# Fitting a nanobody to a Micrococcales acyltransferase

Burying a nonpolar side chain releases ordered water, but burying a polar one costs energy unless it finds a partner. This site on a Micrococcales acyltransferase poses both problems, mixing prolines and valines with polar and charged groups across strands and loops.

Target sequence: MTRNTLEARGPLVLKTISPGAGIEIGEDSGLTSVTISASSWITIGQRVLVGAGVLITDSDHHVVAADPVELRRHSGLPTPAARNRVVIEDDVFIGARAIVLKGVTIGRGSVIGAGSVVASNVPPGVIAAGNPCRVIATLKDFPV

Starting nanobody: EVQLVESGGGLVQAGGSLRLSCVASGIDISDDQMAWYRQPPGNERDWVATIDGGDTQYADSVKGRFTVSRDNAKNTLYLQMNSLEPEDTATYYCWDSEYIIWGQGTLVTVSS

The predicted pose of the binder on its target:
């Protein structure tokens, strides 16, 4: 795993919560008071800007089951799965206080509006926002 | 090896329809997020439509006129384009998120 210059501002929480879990952050990326919690794998590309208070996670943190109280309290952490990985591609901007959930890929150059909940993939070169996060526009003058 | 091949472009009069196909080879596109983009002459590529599982999204300029769909058995992505306008003239590209690949493009020309 290549370490590079990471510009972090304020408290940064990076957690790997399962054996074999990993977090990769590419060159020239900047994170401000971000929490990243990995039970499988979270990749952040090059030149990514992540705003204050963003949470990025590839885990539900508890088992989701038909009897949620008993199973969630007594089953421990969910089994990590490759399909739960999170990928933030190069040149992405994630606005403050957004939440990025398991299994999401945010495509190159896309902009995520502040406060968004990203539960589905975002294609490259777009502006997406909301809860649930949806594409609202093409990012003007960004070559994809 | 791995490629996406678009077809179905051509010359059509305004108000007409075309169906574009994007056939994938060397990869299985089932359940991949895929998208259509278009590049008008002299301009950048613009996002047109996305399909991700059963969810579809469209650019405002094509909403209600274009429909993206997928046939997993044929490993093919489609773009049904209705009520075509001269502003829809562009080279249309398909894109796959898992493999981060583009097709070669198919030219659509809409004449007035």
């Amino acid at each position: 795993m290549t370490r590079n210059t990471l510009e972090a501002r304020g408290p940064l929480v990076l957690k790997t919560i399962s054996p074999g879990a990993g977090i990769e952050i590419g060159e020239d990326s900047g994170l401000t008071s971000v929490t990243i919690s990995a039970s499988s794998w979270i990749t952040i590309g090059q030149r990514v800007l992540v705003g204050a208070g963003v949470l990025i996670t590839d885990s539900d943190h508890h088992v989701v089951a038909a009897d949620p109280v008993e199973l969630r309290r007594h089953s421990g952490l969910p089994t990590p799965a490759a399909r739960n990985r999170v990928v933030i591609e190069d040149d992405v901007f994630i606005g403050a206080r957004a939440i990025v959930l398991k299994g999401v890929t945010i495509g190159r150059g896309s902009v995520i509006g502040a406060g968004s909940v990203v539960a589905s993939n975002v294609p490259p070169g777009v502006i997406a926002a909301g809860n649930p996060c949806r594409v609202i526009a093409t990012l003007k003058d960004f070559p994809v | 090896e791995v490629q996406l091949v678009e077809s179905g472009g051509g010359l059509v009069q305004a108000g007409g329809s075309l169906r574009l196909s994007c056939v994938a080879s060397g990869i299985d596109i089932s359940d991949d997020q895929m998208a259509w983009y278009r590049q008008p002459p002299g301009n950048e590529r613009d996002w047109v439509a996305t399909i991700d599982g059963g969810d579809t999204q469209y650019a405002d300029s094509v909403k209600g006129r274009f429909t993206v769909s997928r046939d997993n058995a044929k490993n093919t992505l489609y773009l049904q384009m209705n009520s075509l306008e001269p502003e829809d003239t562009a080279t249309y590209y398909c894109w796959d998120s898992e493999y981060i690949i583009w097709g070669q493009g198919t030219l659509v020309t809409v004449s007035s």

All structures and binding effects here come from computation, not experiment. Numbering runs sequentially along each chain rather than following an antibody scheme. Each swap alters the nanobody and is compared with the working design, the best so far.

## p.Asp52Leu

Q: Is predicted binding preserved, improved or reduced by p.Asp52Leu?

A: Reduced. Asp52, in CDR2, only grazes target Ser120. Leucine yields no reliable pose, perhaps because a nonpolar group suits these polar surroundings poorly.

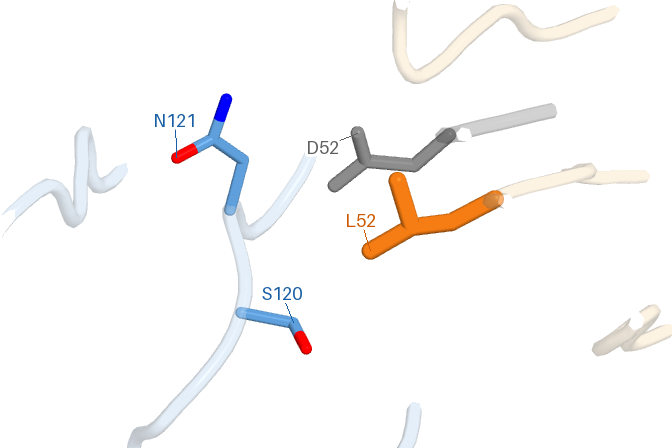
The p.Asp52Leu swap near Ser120 and Asn121, with the old side chain gray, the new one orange and target residues blue. Here and below, any dashes link polar atoms that lie close in one sampled model; the description keeps to bonds found in a majority of the models.

## p.Asp55Phe

Q: Does p.Asp55Phe damage predicted binding?

A: It does. Asp55, in CDR2, forms a salt bridge with target Arg134. Phenylalanine has no charge to offer, and the complex can no longer be modelled with confidence.

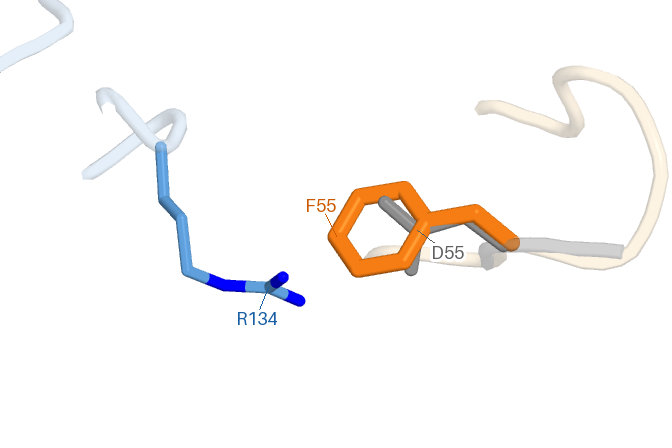
The p.Asp55Phe variant laid onto the earlier pose, beside target Arg134.

## p.Gln33Met

Q: Does p.Gln33Met retain, exceed or fall short of the working design's predicted binding?

A: It exceeds it. In CDR1, Gln33 rests against target Asn121 and hydrogen-bonds to its backbone. Methionine gives up that bond but lies along Asn121, Val122 and Pro123, a stretch that seems to reward a flexible, nonpolar chain. Binder Ile100 also gains contact with target Glu89. Met33 joins the working design.

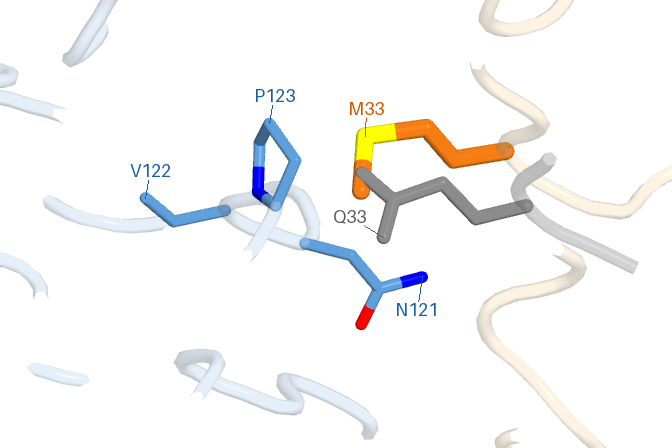
The p.Gln33Met swap beside target Asn121, Val122 and Pro123.

## p.Ser97Thr

Q: Does p.Ser97Thr make the nanobody bind better in the model?

A: No, much worse. Ser97, in CDR3, nestles against target Asn121 and hydrogen-bonds to it. Threonine keeps the hydroxyl yet gives no dependable pose, so its extra methyl may crowd the spot.

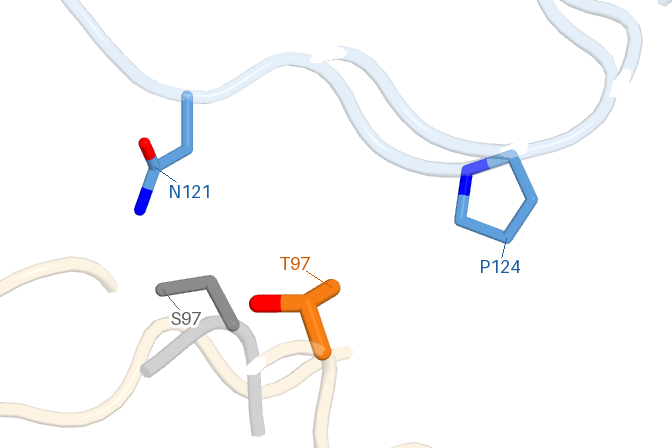
The p.Ser97Thr swap near target Asn121 and Pro124.

## p.Asp52Glu

Q: Is p.Asp52Glu expected to engage the target more strongly?

A: Yes, more strongly. Asp52 only brushes target Ser120 and Asn121. Glutamate, one methylene longer, carries the same charge far enough to hydrogen-bond with Asn121, although binder Ser97 loses its own bond to that residue. Glu52 is carried forward.

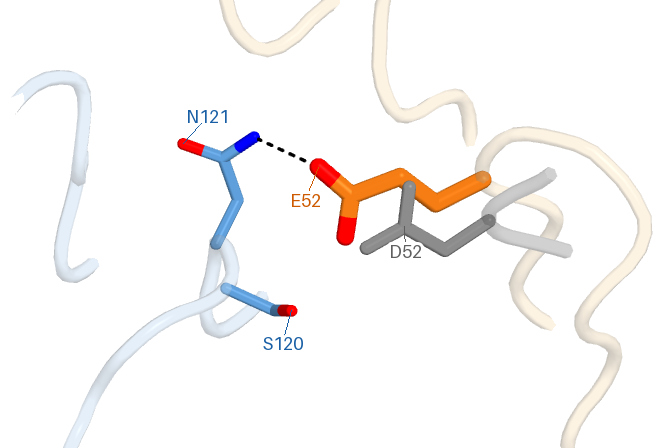
The p.Asp52Glu swap beside target Ser120 and Asn121.

## p.Asp55Gly

Q: Does p.Asp55Gly preserve, improve or reduce predicted binding?

A: It reduces it. Glycine removes the salt bridge to target Arg134 and makes no lasting contact. Binder Ser97 regains its hydrogen bond to target Asn121, apparently too little to compensate.

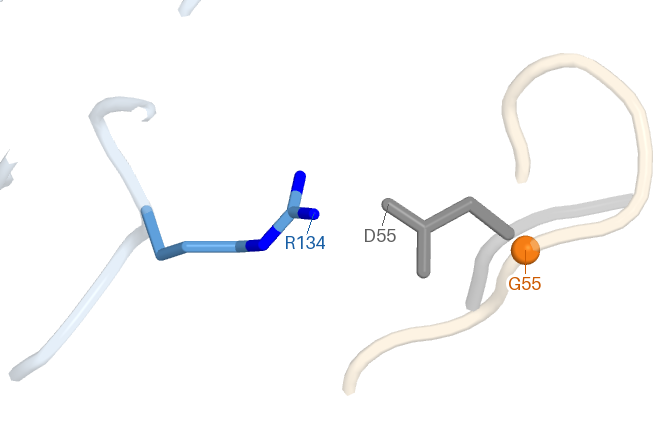
The p.Asp55Gly swap beside target Arg134.

## p.Gln57Asp

Q: Does p.Gln57Asp harm modelled binding?

A: It does, severely. Gln57, in CDR2, lies against target Arg134 and Val135 and hydrogen-bonds to the Val135 backbone. Aspartate hardly reaches Val135 and forms no salt bridge with Arg134, suggesting that length and hydrogen-bond geometry outweigh charge here. The bond from binder Ser97 to target Asn121 returns without rescuing the design.

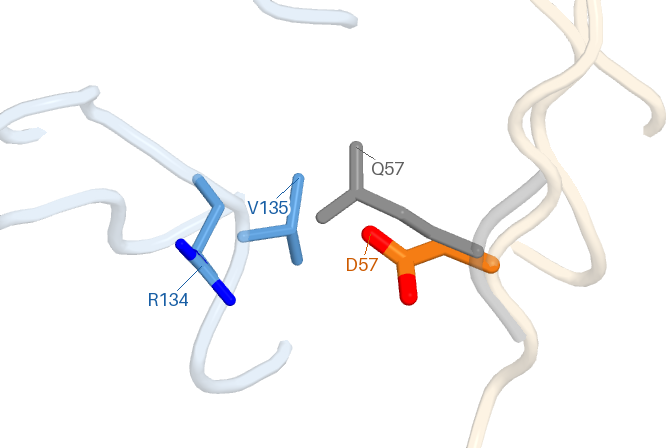
The p.Gln57Asp swap beside target Arg134 and Val135.

## p.Glu52Ser

Q: Does p.Glu52Ser match, exceed or fall short of the working design's computed binding?

A: It falls far short. Serine still hydrogen-bonds to target Asn121, but the pose shifts: binder Glu44, Trp95 and Ser97 lose their packing against target Pro143, Pro123 and Asn121, respectively. A short side chain may make this bond only at the expense of the wider fit.

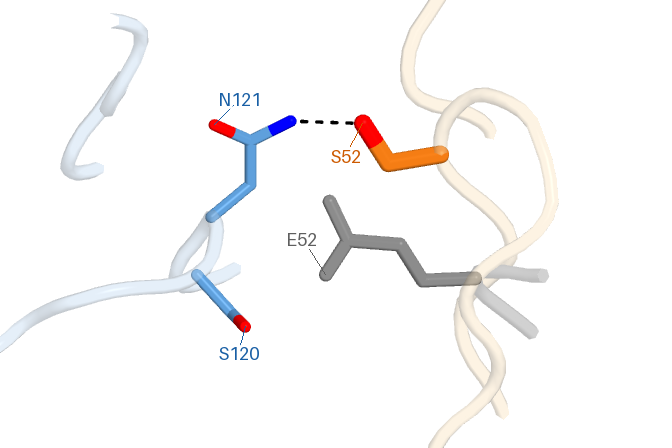
The p.Glu52Ser swap near target Ser120 and Asn121.

## p.Met33Thr

Q: Does p.Met33Thr improve predicted binding?

A: No, it binds worse. Threonine touches and hydrogen-bonds to target Asn121 but gives up methionine's contacts with Val122 and Pro123, which probably matter more. Binder Glu52 also switches its hydrogen bond from target Asn121 to Ser120.

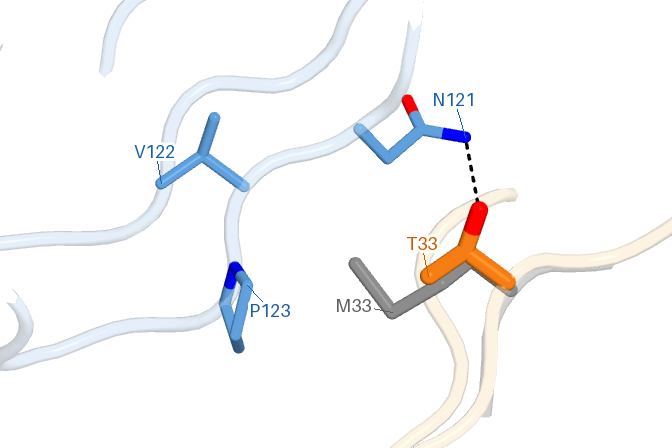
The p.Met33Thr swap beside target Asn121, Val122 and Pro123.

## p.Asp55Lys

Q: Will p.Asp55Lys let the nanobody engage more strongly in the model?

A: No, less strongly. The salt bridge gives way to a positive charge beside target Arg134, which likely repels it. Binder Gln57 also loses contact with that arginine, while Ser97 recovers its bond to target Asn121.

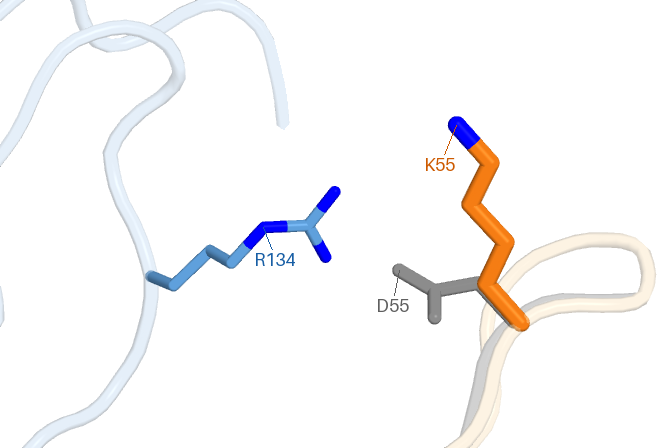
The p.Asp55Lys swap beside target Arg134.

## p.Met33Asn

Q: Is computed binding preserved, improved or reduced by p.Met33Asn?

A: Greatly reduced. No trustworthy pose emerges. Short, polar asparagine probably cannot cover target Asn121, Val122 and Pro123 as methionine does.

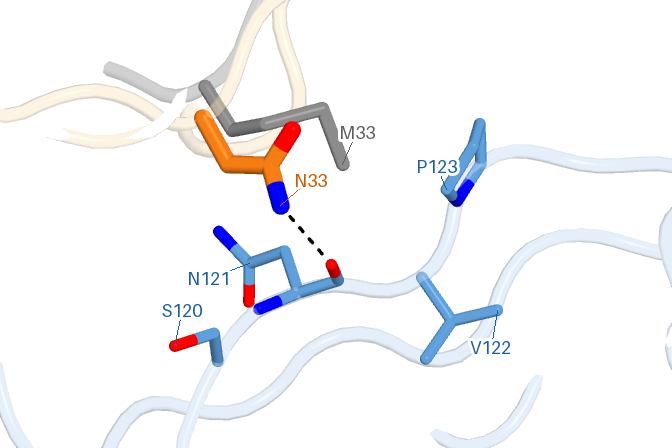
The p.Met33Asn swap near target Ser120, Asn121, Val122 and Pro123.

## p.Glu98Lys

Q: Does p.Glu98Lys damage predicted binding?

A: It doesn't; binding is about the same. Glu98, in CDR3, only skims target Arg85, and lysine makes no steady contact. Reversing a charge so loosely engaged seems to cost little. The working design keeps Glu98.

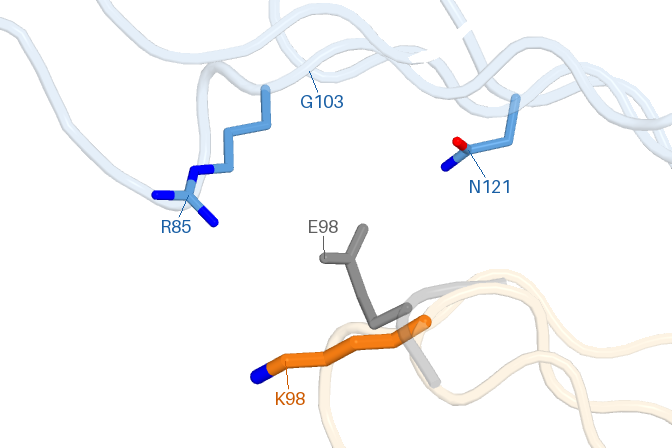
The p.Glu98Lys swap near target Arg85, Gly103 and Asn121.

## p.Met34Leu

Q: Does p.Met34Leu retain, exceed or fall short of the working design's modelled binding?

A: It far exceeds it. Neither side chain at this CDR1 position touches the target steadily, so contacts do not explain the gain. Leucine might settle the nanobody's interior and steady the loop bearing Met33. Leu34 enters the working design.

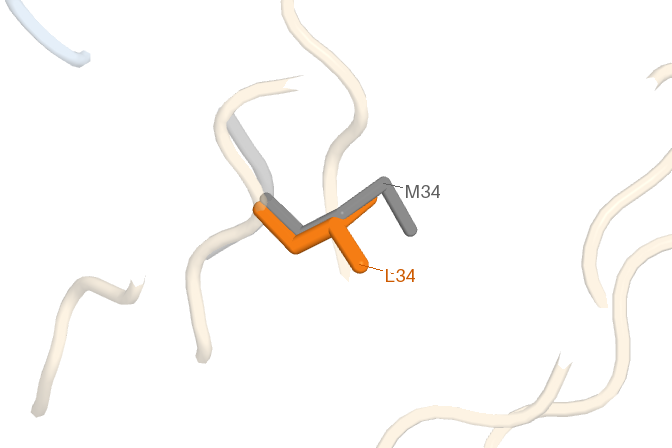
The p.Met34Leu swap, with no target residue close enough to draw.

## p.Ser97Gln

Q: Is p.Ser97Gln predicted to make the nanobody bind better?

A: No, it binds worse. Ser97 now sits against target Asn121 and makes a backbone hydrogen bond to Thr105. Glutamine instead rests on Thr105 and bonds to the backbones of Thr105 and Val122. Binder Asp46 gains contact with target Thr138, but binder Met33, Trp47 and Trp95 lose Val122, Thr138 and Pro123, respectively. The larger side chain seems to disturb the surrounding packing.

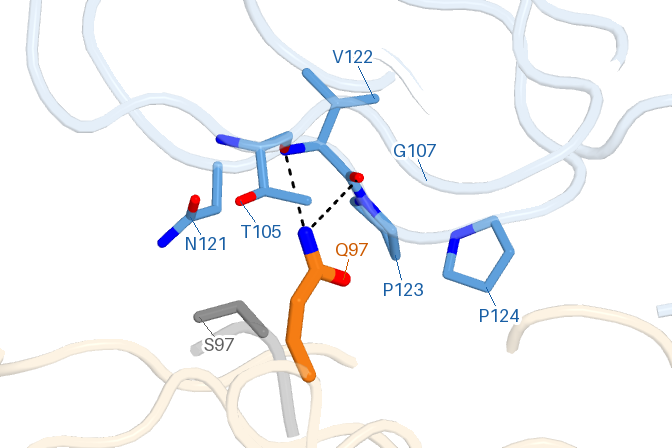
The p.Ser97Gln swap among target Thr105, Gly107 and Asn121 through Pro124.

## p.Glu52Met

Q: Will p.Glu52Met strengthen modelled engagement with the target?

A: No, it weakens it sharply. Methionine trades the hydrogen bond to target Asn121 for contact with Thr105, and the pose moves. Binder Trp47 gains a backbone hydrogen bond to target Thr138, but binder Tyr37 loses its packing on Pro124 and Val144, and Glu44 loses Asp141. Length without a polar tip appears insufficient.

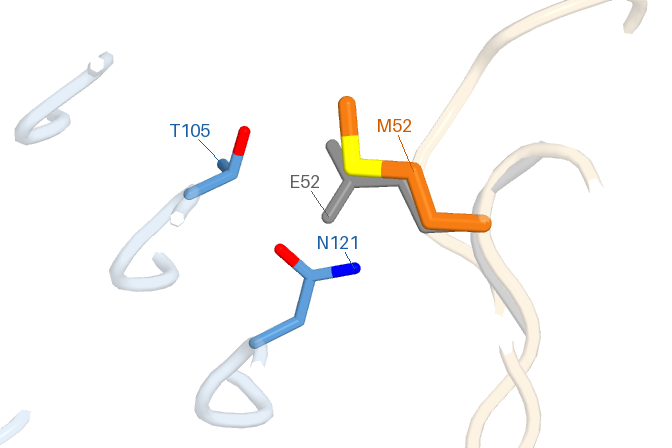
The p.Glu52Met swap near target Thr105 and Asn121, with the old binder laid onto the new pose.

## p.Ser97Gly

Q: Is predicted binding preserved, improved or reduced by p.Ser97Gly?

A: Greatly reduced. Glycine keeps neither serine's contact with target Asn121 nor its backbone bond to Thr105. Binder Glu52 loses its bond to Asn121, and binder Glu44 and Trp47 part from target Asp141 and Pro123. Glycine's flexibility may loosen CDR3.

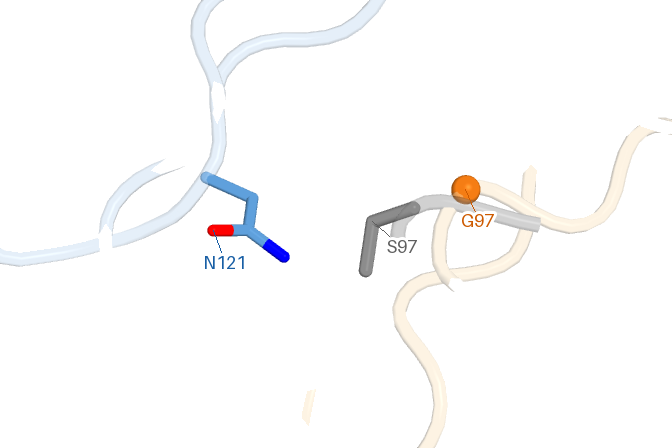
The p.Ser97Gly swap beside target Asn121.

## What this target wants

The best design combines p.Gln33Met, p.Met34Leu and p.Asp52Glu, and is predicted to bind far better than the start, with a confidently modelled interface.

Final nanobody: EVQLVESGGGLVQAGGSLRLSCVASGIDISDDMLAWYRQPPGNERDWVATIEGGDTQYADSVKGRFTVSRDNAKNTLYLQMNSLEPEDTATYYCWDSEYIIWGQGTLVTVSS

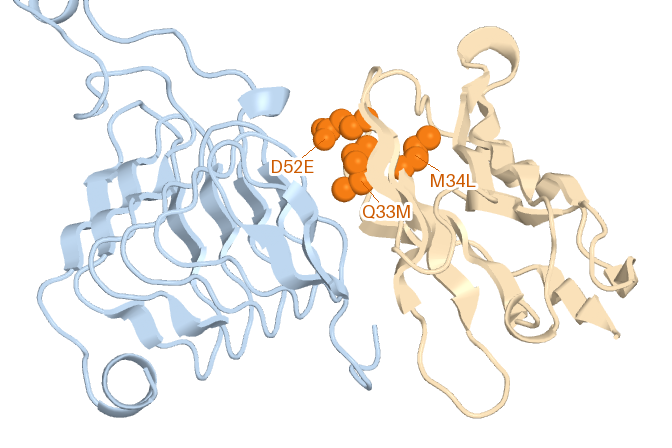
The final complex, with the target pale blue, the binder pale orange and side chains that differ from the start as orange spheres.

Around the target's Asn121 loop, the predictions favor three distinct binder side chains: long, nonpolar methionine at 33, long, acidic glutamate at 52, and small, unbranched serine at 97. At target Arg134 and Val135, they favor binder Asp55 for its salt bridge and Gln57 for its reach and backbone hydrogen bond. Leucine is preferred at 34, despite making no steady contact.

Binder aromatics Tyr37, Trp47, Trp95 and Trp102 cover a nonpolar patch that includes target Pro123, Pro124, Val126, Val135 and Val144. Binder Glu44 and Arg45 meet the target's C-terminal tail, and Ile100 rests on Val87, Glu89 and Thr105. None of these is varied, so their ideal side chains remain unknown. Binder Glu98 forms a salt bridge with target Arg85 in the final model, though it tolerates lysine in an earlier design.

The predictions argue against short polar residues at 33, nonpolar residues or serine at 52, losing the negative charge at 55, aspartate at 57, and either enlarging or removing the side chain at 97. They favor a hydrogen bond only when the surrounding fit survives it.